Changing a nanobody's side chains against a helix-turn-helix domain

The starting design was a 118-residue nanobody (VHH) that rested its three binding loops, CDR1, CDR2 and CDR3, on a short loop and the nearby helices of its target, a helix-turn-helix domain from Faecalicoccus pleomorphus. Every structure and outcome described here was computed, and none was measured.

Target sequence: MLLNIDKKETGKQIRRIMDEKGYTCKDIQNYLSLSCVQTVYRWLDGTNLPTLDNLYALSKLMGKPLDAFVVGVYAPDYPSIHIKEKQIQFYYA

Starting binder sequence: QVQLQESGGGLVQAGGSLRLSCAASAAISSFYRMGWYRQAPGKERAAAAAASRGGSGGAADSVKGRFTISRDNAKNTVYLQMNSLKPEDTAVYYCAADLDFYGDFDYWGQGTQVTVSS

Modelled complex:
Amino acid sequence: MLLNIDKKETGKQIRRIMDEKGYTCKDIQNYLSLSCVQTVYRWLDGTNLPTLDNLYALSKLMGKPLDAFVVGVYAPDYPSIHIKEKQIQFYYA
Amino acid sequence: QVQLQESGGGLVQAGGSLRLSCAASAAISSFYRMGWYRQAPGKERAAAAAASRGGSGGAADSVKGRFTISRDNAKNTVYLQMNSLKPEDTAVYYCAADLDFYGDFDYWGQGTQVTVSS
Repeated sequence: MLLNIDKKETGKQIRRIMDEKGYTCKDIQNYLSLSCVQTVYRWLDGTNLPTLDNLYALSKLMGKPLDAFVVGVYAPDYPSIHIKEKQIQFYYA
Repeated sequence: QVQLQESGGGLVQAGGSLRLSCAASAAISSFYRMGWYRQAPGKERAAAAAASRGGSGGAADSVKGRFTISRDNAKNTVYLQMNSLKPEDTAVYYCAADLDFYGDFDYWGQGTQVTVSS
């Protein structure tokens, strides 16, 4: 089973939480001591993910659990029984 | 360009209440965030309460349940209702506004003194 982080949806979720809590991009830059605010913009537009350390700091700043920011992608080519139908003859005797 | 003017400060006994007002010279409905900050003597300026265009208002933990922020968009005014005041609430209170989500433009009032005596 392959689990990935959806960069675009995670960026949207970070933005949504920032809007909910009333933080600006400059607030995030200052809190994390980032050299440029463009780093924040690239998280929000889905170009980059924050590092784990940055996500932890956002969690503390915004009072949300770390996984509230992250949106996952479940690979849809895994069936619920985990075997493709043409490859399951040994399960059905 | 945008001017913010606080009023309503003064001397009050512990346990008392005050209501601060902040009148803006422009439509506050377009601002991303408006809030109240305070600076006690010898301390750094810190947030007391803020309300965002995105839907939430809130107060810092130290004043939660005692301070309530509200706004009247028609009067371009933001209020801070302060109840159950304590001497540690003594500070200069500043109204501030951020125009947008990015934080590139902000405005501050001159401040109003609140003194809470025991």

Residues are numbered sequentially along each chain, not by an antibody scheme. In CDR1, the binder's Tyr32 lay against the target loop of Gly22, Tyr23 and Thr24, and hydrogen-bonded to Asp19 and the backbone of Met18 and Tyr23. Its neighbour Arg33 bonded to the backbone of target Gly22 and formed a salt bridge with Asp27. In CDR2, Ser56 bonded to the backbone of target Glu20.

In CDR3, Phe101 nestled among the target's Arg15, Met18, Asp19, Cys25 and Leu44, while Tyr102 leaned on target Cys25 and Tyr41. These two binder residues also made backbone-to-backbone hydrogen bonds with target Cys25 and Lys26, respectively. Flanking them, Asp98 touched target Thr24, and Asp104 paired with target Lys26.

Trial 1 was Phe101Leu. In the model, it appeared to leave the binder far worse at binding than the starting design, which remained the running best. Phenylalanine had contacted five target residues, whereas the leucine variant could not be placed reliably on the target. Leucine is also hydrophobic but is smaller and branched, so this site probably needed the broad, flat face of a ring.

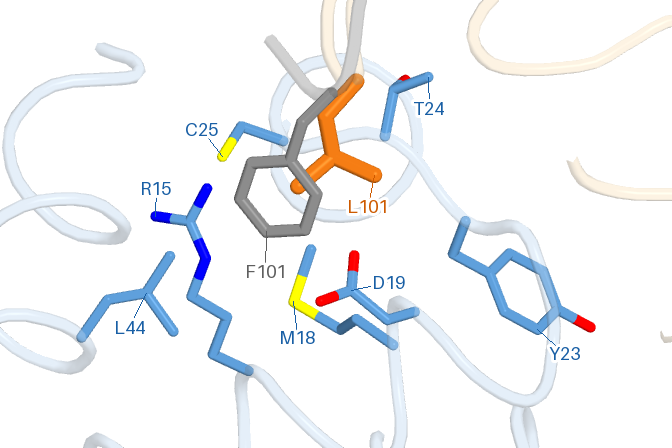
Phe101Leu is shown on the earlier pose, with the old side chain gray, the new one orange, and target residues including Arg15, Met18, Cys25 and Leu44 blue. Throughout, dashed lines are the polar contacts of just the one model drawn; a bond that most other predictions lack is treated as absent in the text.

Trial 2 was Phe101Tyr/Tyr102Thr/Phe105Thr. With these CDR3 changes in place, the target was predicted to be engaged better than by the running best. Tyr101 kept the ring, the backbone bond and all the packing except that on target Asp19. Thr102 gave up packing on target Cys25 and Tyr41 but held its backbone bond to Lys26, and position 105 had no steady contact before or after. Elsewhere, binder Tyr32 settled against target Asp19 and binder Ser56 against Lys21, while binder Asp98 left Thr24. No change could be credited alone, and all three were carried forward.

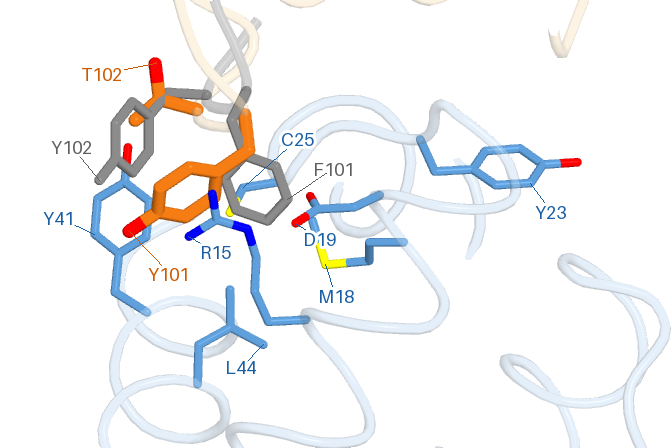
Phe101Tyr and Tyr102Thr are shown beside target Arg15, Met18, Cys25, Tyr41 and Leu44.

Trial 3 put Ser56Asn/Asp100Tyr/Thr102Asn on the binder: predicted binding fell far below the running best. Ser56 had contacted target Glu20 and Lys21, Asp100 had only grazed target Thr24, and Thr102 had bonded to target Lys26. The variant had no dependable pose. Asparagine can make the same backbone bond as threonine, so altered loop shape or added bulk may have mattered, but the three effects could not be separated.

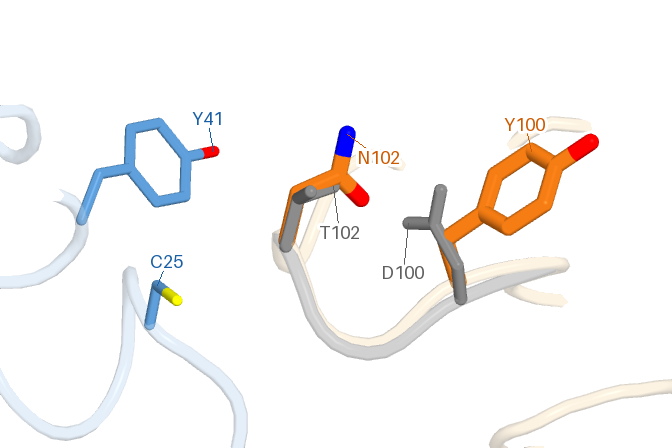
Thr102Asn and Asp100Tyr are shown with target Cys25 and Tyr41.

Trial 4 was Tyr32Met/Ser56Arg/Tyr101Lys, which in the model left the binder much worse at binding the target. No convincing complex emerged. Methionine could not reproduce the hydrogen bonding of a tyrosine hydroxyl, and lysine replaced the ring that had lain against target Arg15 with a like charge. Either could have been costly, as could a long arginine where a small serine had met target Glu20.

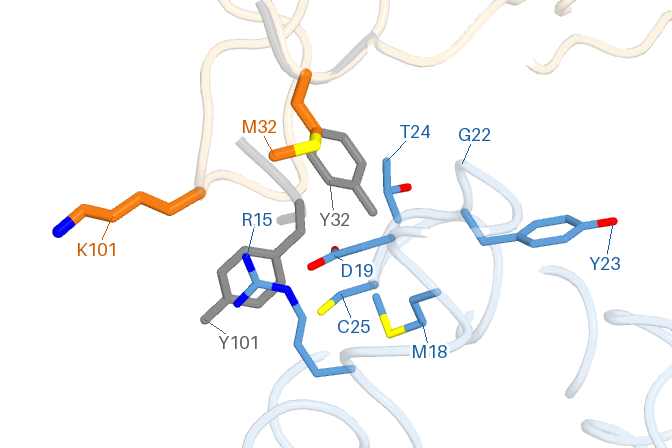
Tyr32Met and Tyr101Lys are overlaid on the earlier pose near target Arg15, Met18, Asp19 and Tyr23.

Trial 5 was Ser52Thr/Thr102Val/Gly103Glu. With these in place, modelled engagement was far poorer than with the running best, and the binder's position became uncertain. Ser52 had brushed target Gly22, and Thr102 had bonded to target Lys26 through its backbone, so both swaps were chemically modest. Gly103 had skimmed target Thr24 and Lys26, and adding a whole charged side chain there was plausibly the greater disturbance.

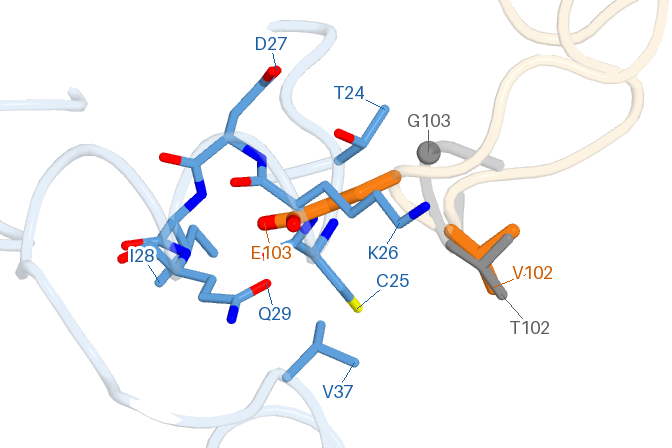
Thr102Val and Gly103Glu are overlaid on the earlier pose near target Thr24, Cys25, Lys26 and Asp27.

Trial 6 put Arg33Lys/Tyr101Trp/Gly103Glu on the binder: computed binding dropped steeply against the running best, with no trustworthy pose. Lysine keeps arginine's charge but lacks its forked tip, which may have let Arg33 reach both Gly22 and Asp27 on the target. Tryptophan may have been too large for the site by target Met18 and Leu44. With Gly103Glu present again, neither idea was tested alone.

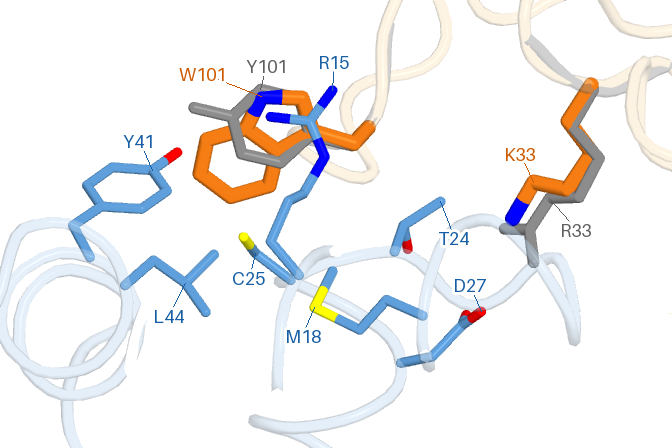
Tyr101Trp and Arg33Lys are overlaid on the earlier pose near target Arg15, Met18, Asp27 and Leu44.

Trial 7 was Gly103Ala. In the model, it appeared to make the binder far worse at binding. The glycine had hardly touched target Thr24 and Lys26, yet one added methyl group left the complex without a clear arrangement. Glycine fits tight spaces and adopts backbone angles that other residues resist, and CDR3 probably relied on one of those properties.

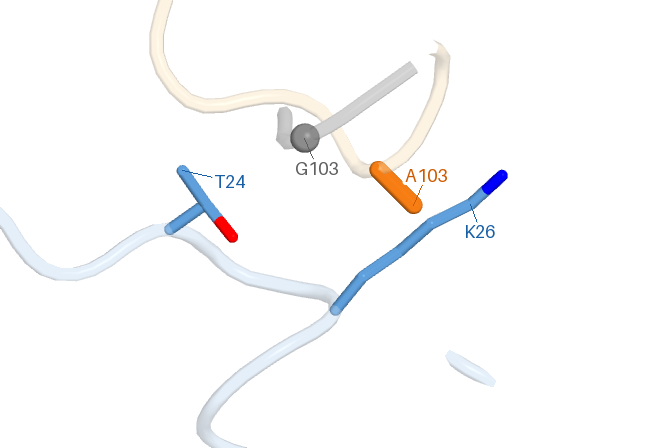
Gly103Ala is overlaid on the earlier pose beside target Thr24 and Lys26.

Trial 8 was Arg33Asn/Thr102Phe. With this pair in place, the target was predicted to be engaged much less well than by the running best, and no reliable contacts could be read. Short, neutral asparagine could not replace the salt bridge to target Asp27. Binder position 102 had accommodated a ring in the starting design, which made the loss of arginine the likelier cause.

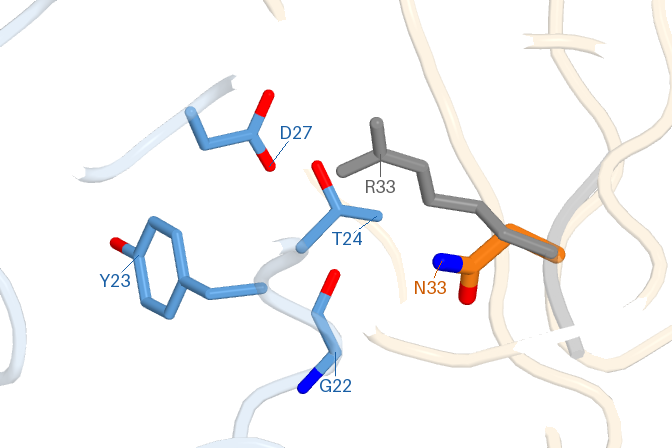
Arg33Asn is overlaid on the earlier pose near target Gly22, Tyr23, Thr24 and Asp27.

Trial 9 put Tyr101Gln/Thr102Asn on the binder: predicted binding was down sharply from the running best. The old residues had paired with the backbone of target Cys25 and Lys26. The new ones could in principle do likewise, yet the variant found no settled placement. This suggested that the pairing needed support from side chains, such as the ring's packing on target Met18 and Leu44.

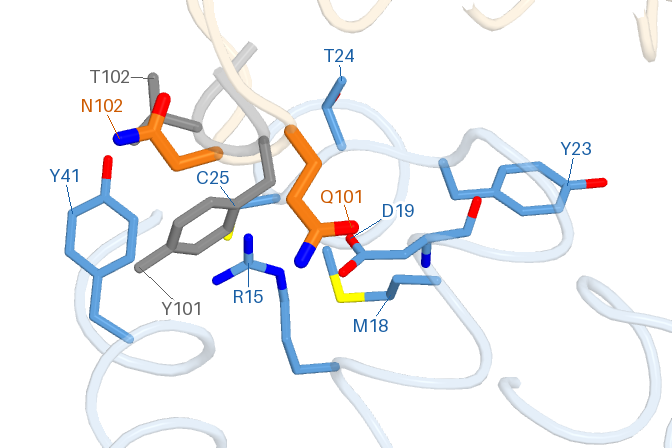
Tyr101Gln and Thr102Asn are overlaid on the earlier pose near target Arg15, Met18, Cys25 and Tyr41.

Trial 10 was Tyr101Asn, which in the model left the binder far less able to bind. Tyrosine had covered target Arg15, Met18, Cys25 and Leu44, and with asparagine the pose was uncertain. A small polar amide probably could not fill this partly hydrophobic site, echoing the result with leucine.

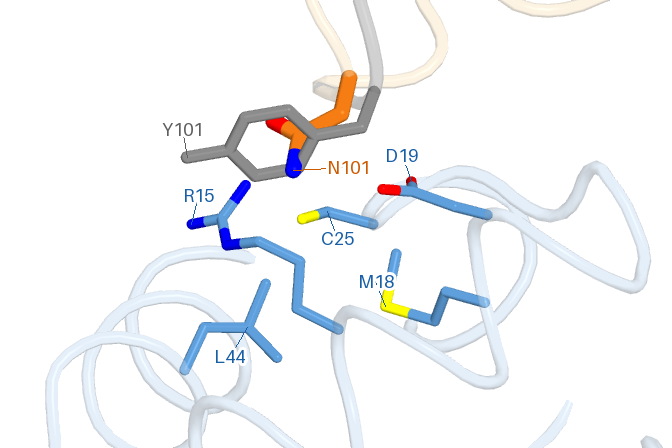
Tyr101Asn is shown among target Arg15, Met18, Asp19, Cys25 and Leu44.

Trial 11 was Asp106Lys. With it in place, modelled engagement was better than with the running best, and the change was carried forward. Neither residue at this CDR3 position made steady contact with the target. Binder Asp98 regained its packing on target Thr24, while binder Tyr101 lost that on Met18. These contacts did not explain the gain, though reversing the charge may have acted indirectly on the loop's shape.

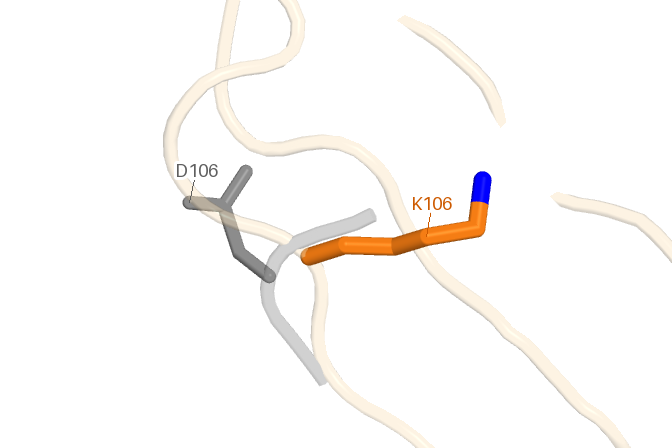
Asp106Lys is shown with the old binder laid onto the new pose and no target residue near enough to draw.

Trial 12 put Tyr32Leu/Ser56Lys/Asp104Phe on the binder: computed binding fell far below the running best, and no credible pose remained. Tyr32 had hydrogen-bonded to target Met18, Asp19 and Tyr23, and Ser56 to target Glu20. Asp104 had held target Lys26 by a salt bridge and, by now, Tyr41 by a hydrogen bond. Leucine and phenylalanine side chains can form neither kind of bond, so lost polar contacts were a likely cause, though no change was isolated.

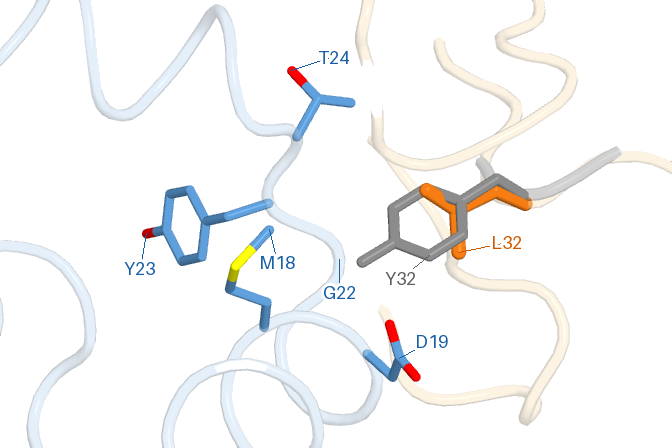
Tyr32Leu is overlaid on the earlier pose near target Met18, Asp19, Tyr23 and Thr24.

Trial 13 was Ser52Gln/Asp100His. In the model, the pair appeared to leave the binder better at binding, and both changes were kept. In CDR2, Ser52 had only skirted target Asp19, Glu20 and Gly22, but the longer glutamine hydrogen-bonded to the Glu20 backbone and packed against Gly22. Binder Ser56 and Tyr32, respectively, gave up those same contacts. His100 grazed target Thr24 just as aspartate had. The contacts pointed to glutamine's reach as the benefit, but it was not tried without the histidine.

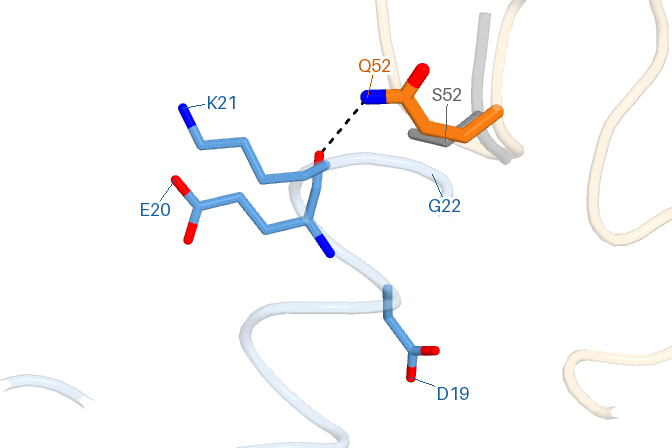
Ser52Gln is shown beside target Asp19, Glu20, Lys21 and Gly22.

Trial 14 was Tyr101Phe/Gly103Lys. With both in place, predicted engagement was much worse than with the running best, and the binder could not be positioned with confidence. Tyr101 had rested on target Arg15, Cys25 and Leu44, as phenylalanine had at the start. Suspicion therefore fell mainly on the lysine, which replaced glycine with a long, positive side chain near target Lys26.

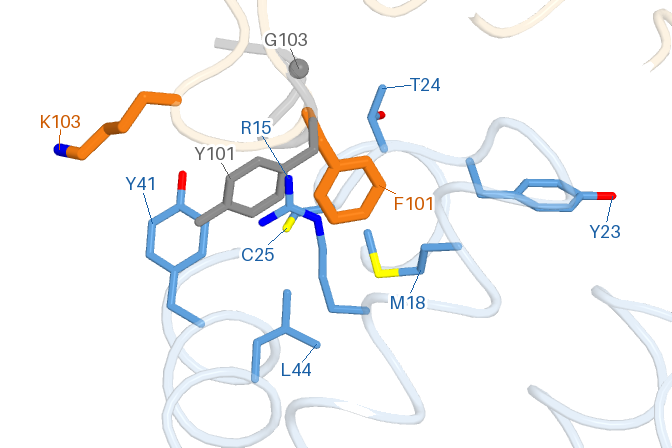
Tyr101Phe and Gly103Lys are overlaid on the earlier pose near target Arg15, Thr24, Cys25 and Leu44.

Trial 15 put Arg33Ile on the binder: modelled binding was far down on the running best, with no well-defined complex. Isoleucine's hydrocarbon side chain could supply neither the hydrogen bond to target Gly22 nor the salt bridge to Asp27. Made alone, this change was the most direct evidence that the arginine served as an anchor.

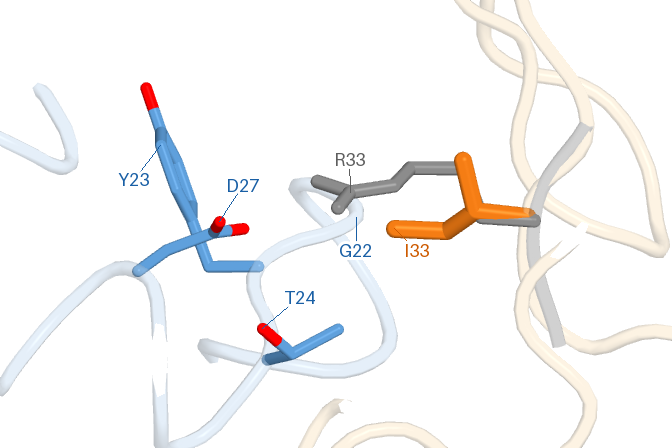
Arg33Ile is overlaid on the earlier pose near target Gly22, Tyr23, Thr24 and Asp27.

Trial 16 was Gly103Ser, which in the model left the binder much worse at binding. Glycine's light touch on target Thr24 and Lys26 again gave way to an unresolved pose. Since polar serine fared like nonpolar alanine, the difficulty seemed to lie in having a side chain there at all.

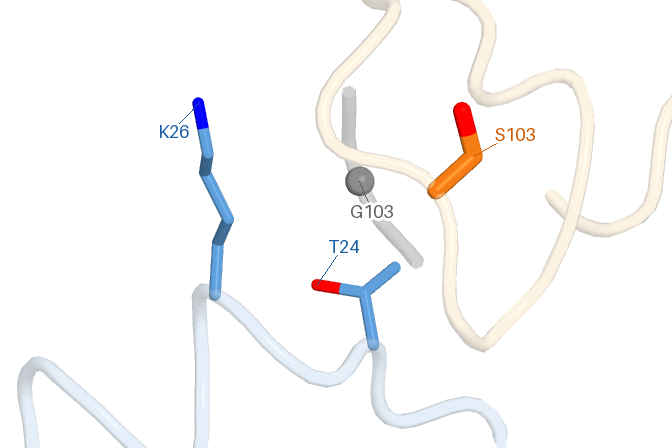
Gly103Ser is overlaid on the earlier pose beside target Thr24 and Lys26.

The best design overall came from trial 13 and carried Ser52Gln/Asp100His/Phe101Tyr/Tyr102Thr/Phe105Thr/Asp106Lys. It was predicted to bind far better than the starting design, through a confidently modelled interface.

Final binder sequence: QVQLQESGGGLVQAGGSLRLSCAASAAISSFYRMGWYRQAPGKERAAAAAAQRGGSGGAADSVKGRFTISRDNAKNTVYLQMNSLKPEDTAVYYCAADLHYTGDTKYWGQGTQVTVSS

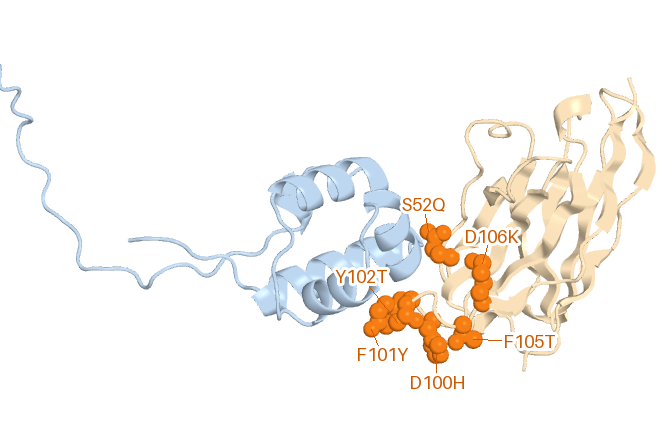
The whole final complex is shown with the target pale blue, the binder pale orange, and side chains that differ from the start as orange spheres.

The predictions favored a binder that hydrogen-bonded to the target's backbone between Met18 and Lys26 and supported those bonds with two rings and two salt bridges. On the binder, that meant tyrosine at 32 against the target loop, and tyrosine or phenylalanine at 101 against target Arg15, Cys25 and Leu44. It also meant arginine at 33 for target Asp27, and aspartate at 104 for target Lys26 and Tyr41, although 32 and 104 were only ever changed alongside other positions. Glutamine at 52 suited the reach to the target's Glu20 backbone, and threonine at 102 sufficed to pair with target Lys26 and, in the final design, touch Tyr41. Away from the contact surface, lysine was favored over aspartate at 106.

The predictions argued against a non-aromatic residue at binder position 101, against replacing Arg33, and against trading the polar anchors for hydrophobic side chains. They also favored keeping glycine at 103, where even the smallest side chains were costly despite how little that residue touched the target.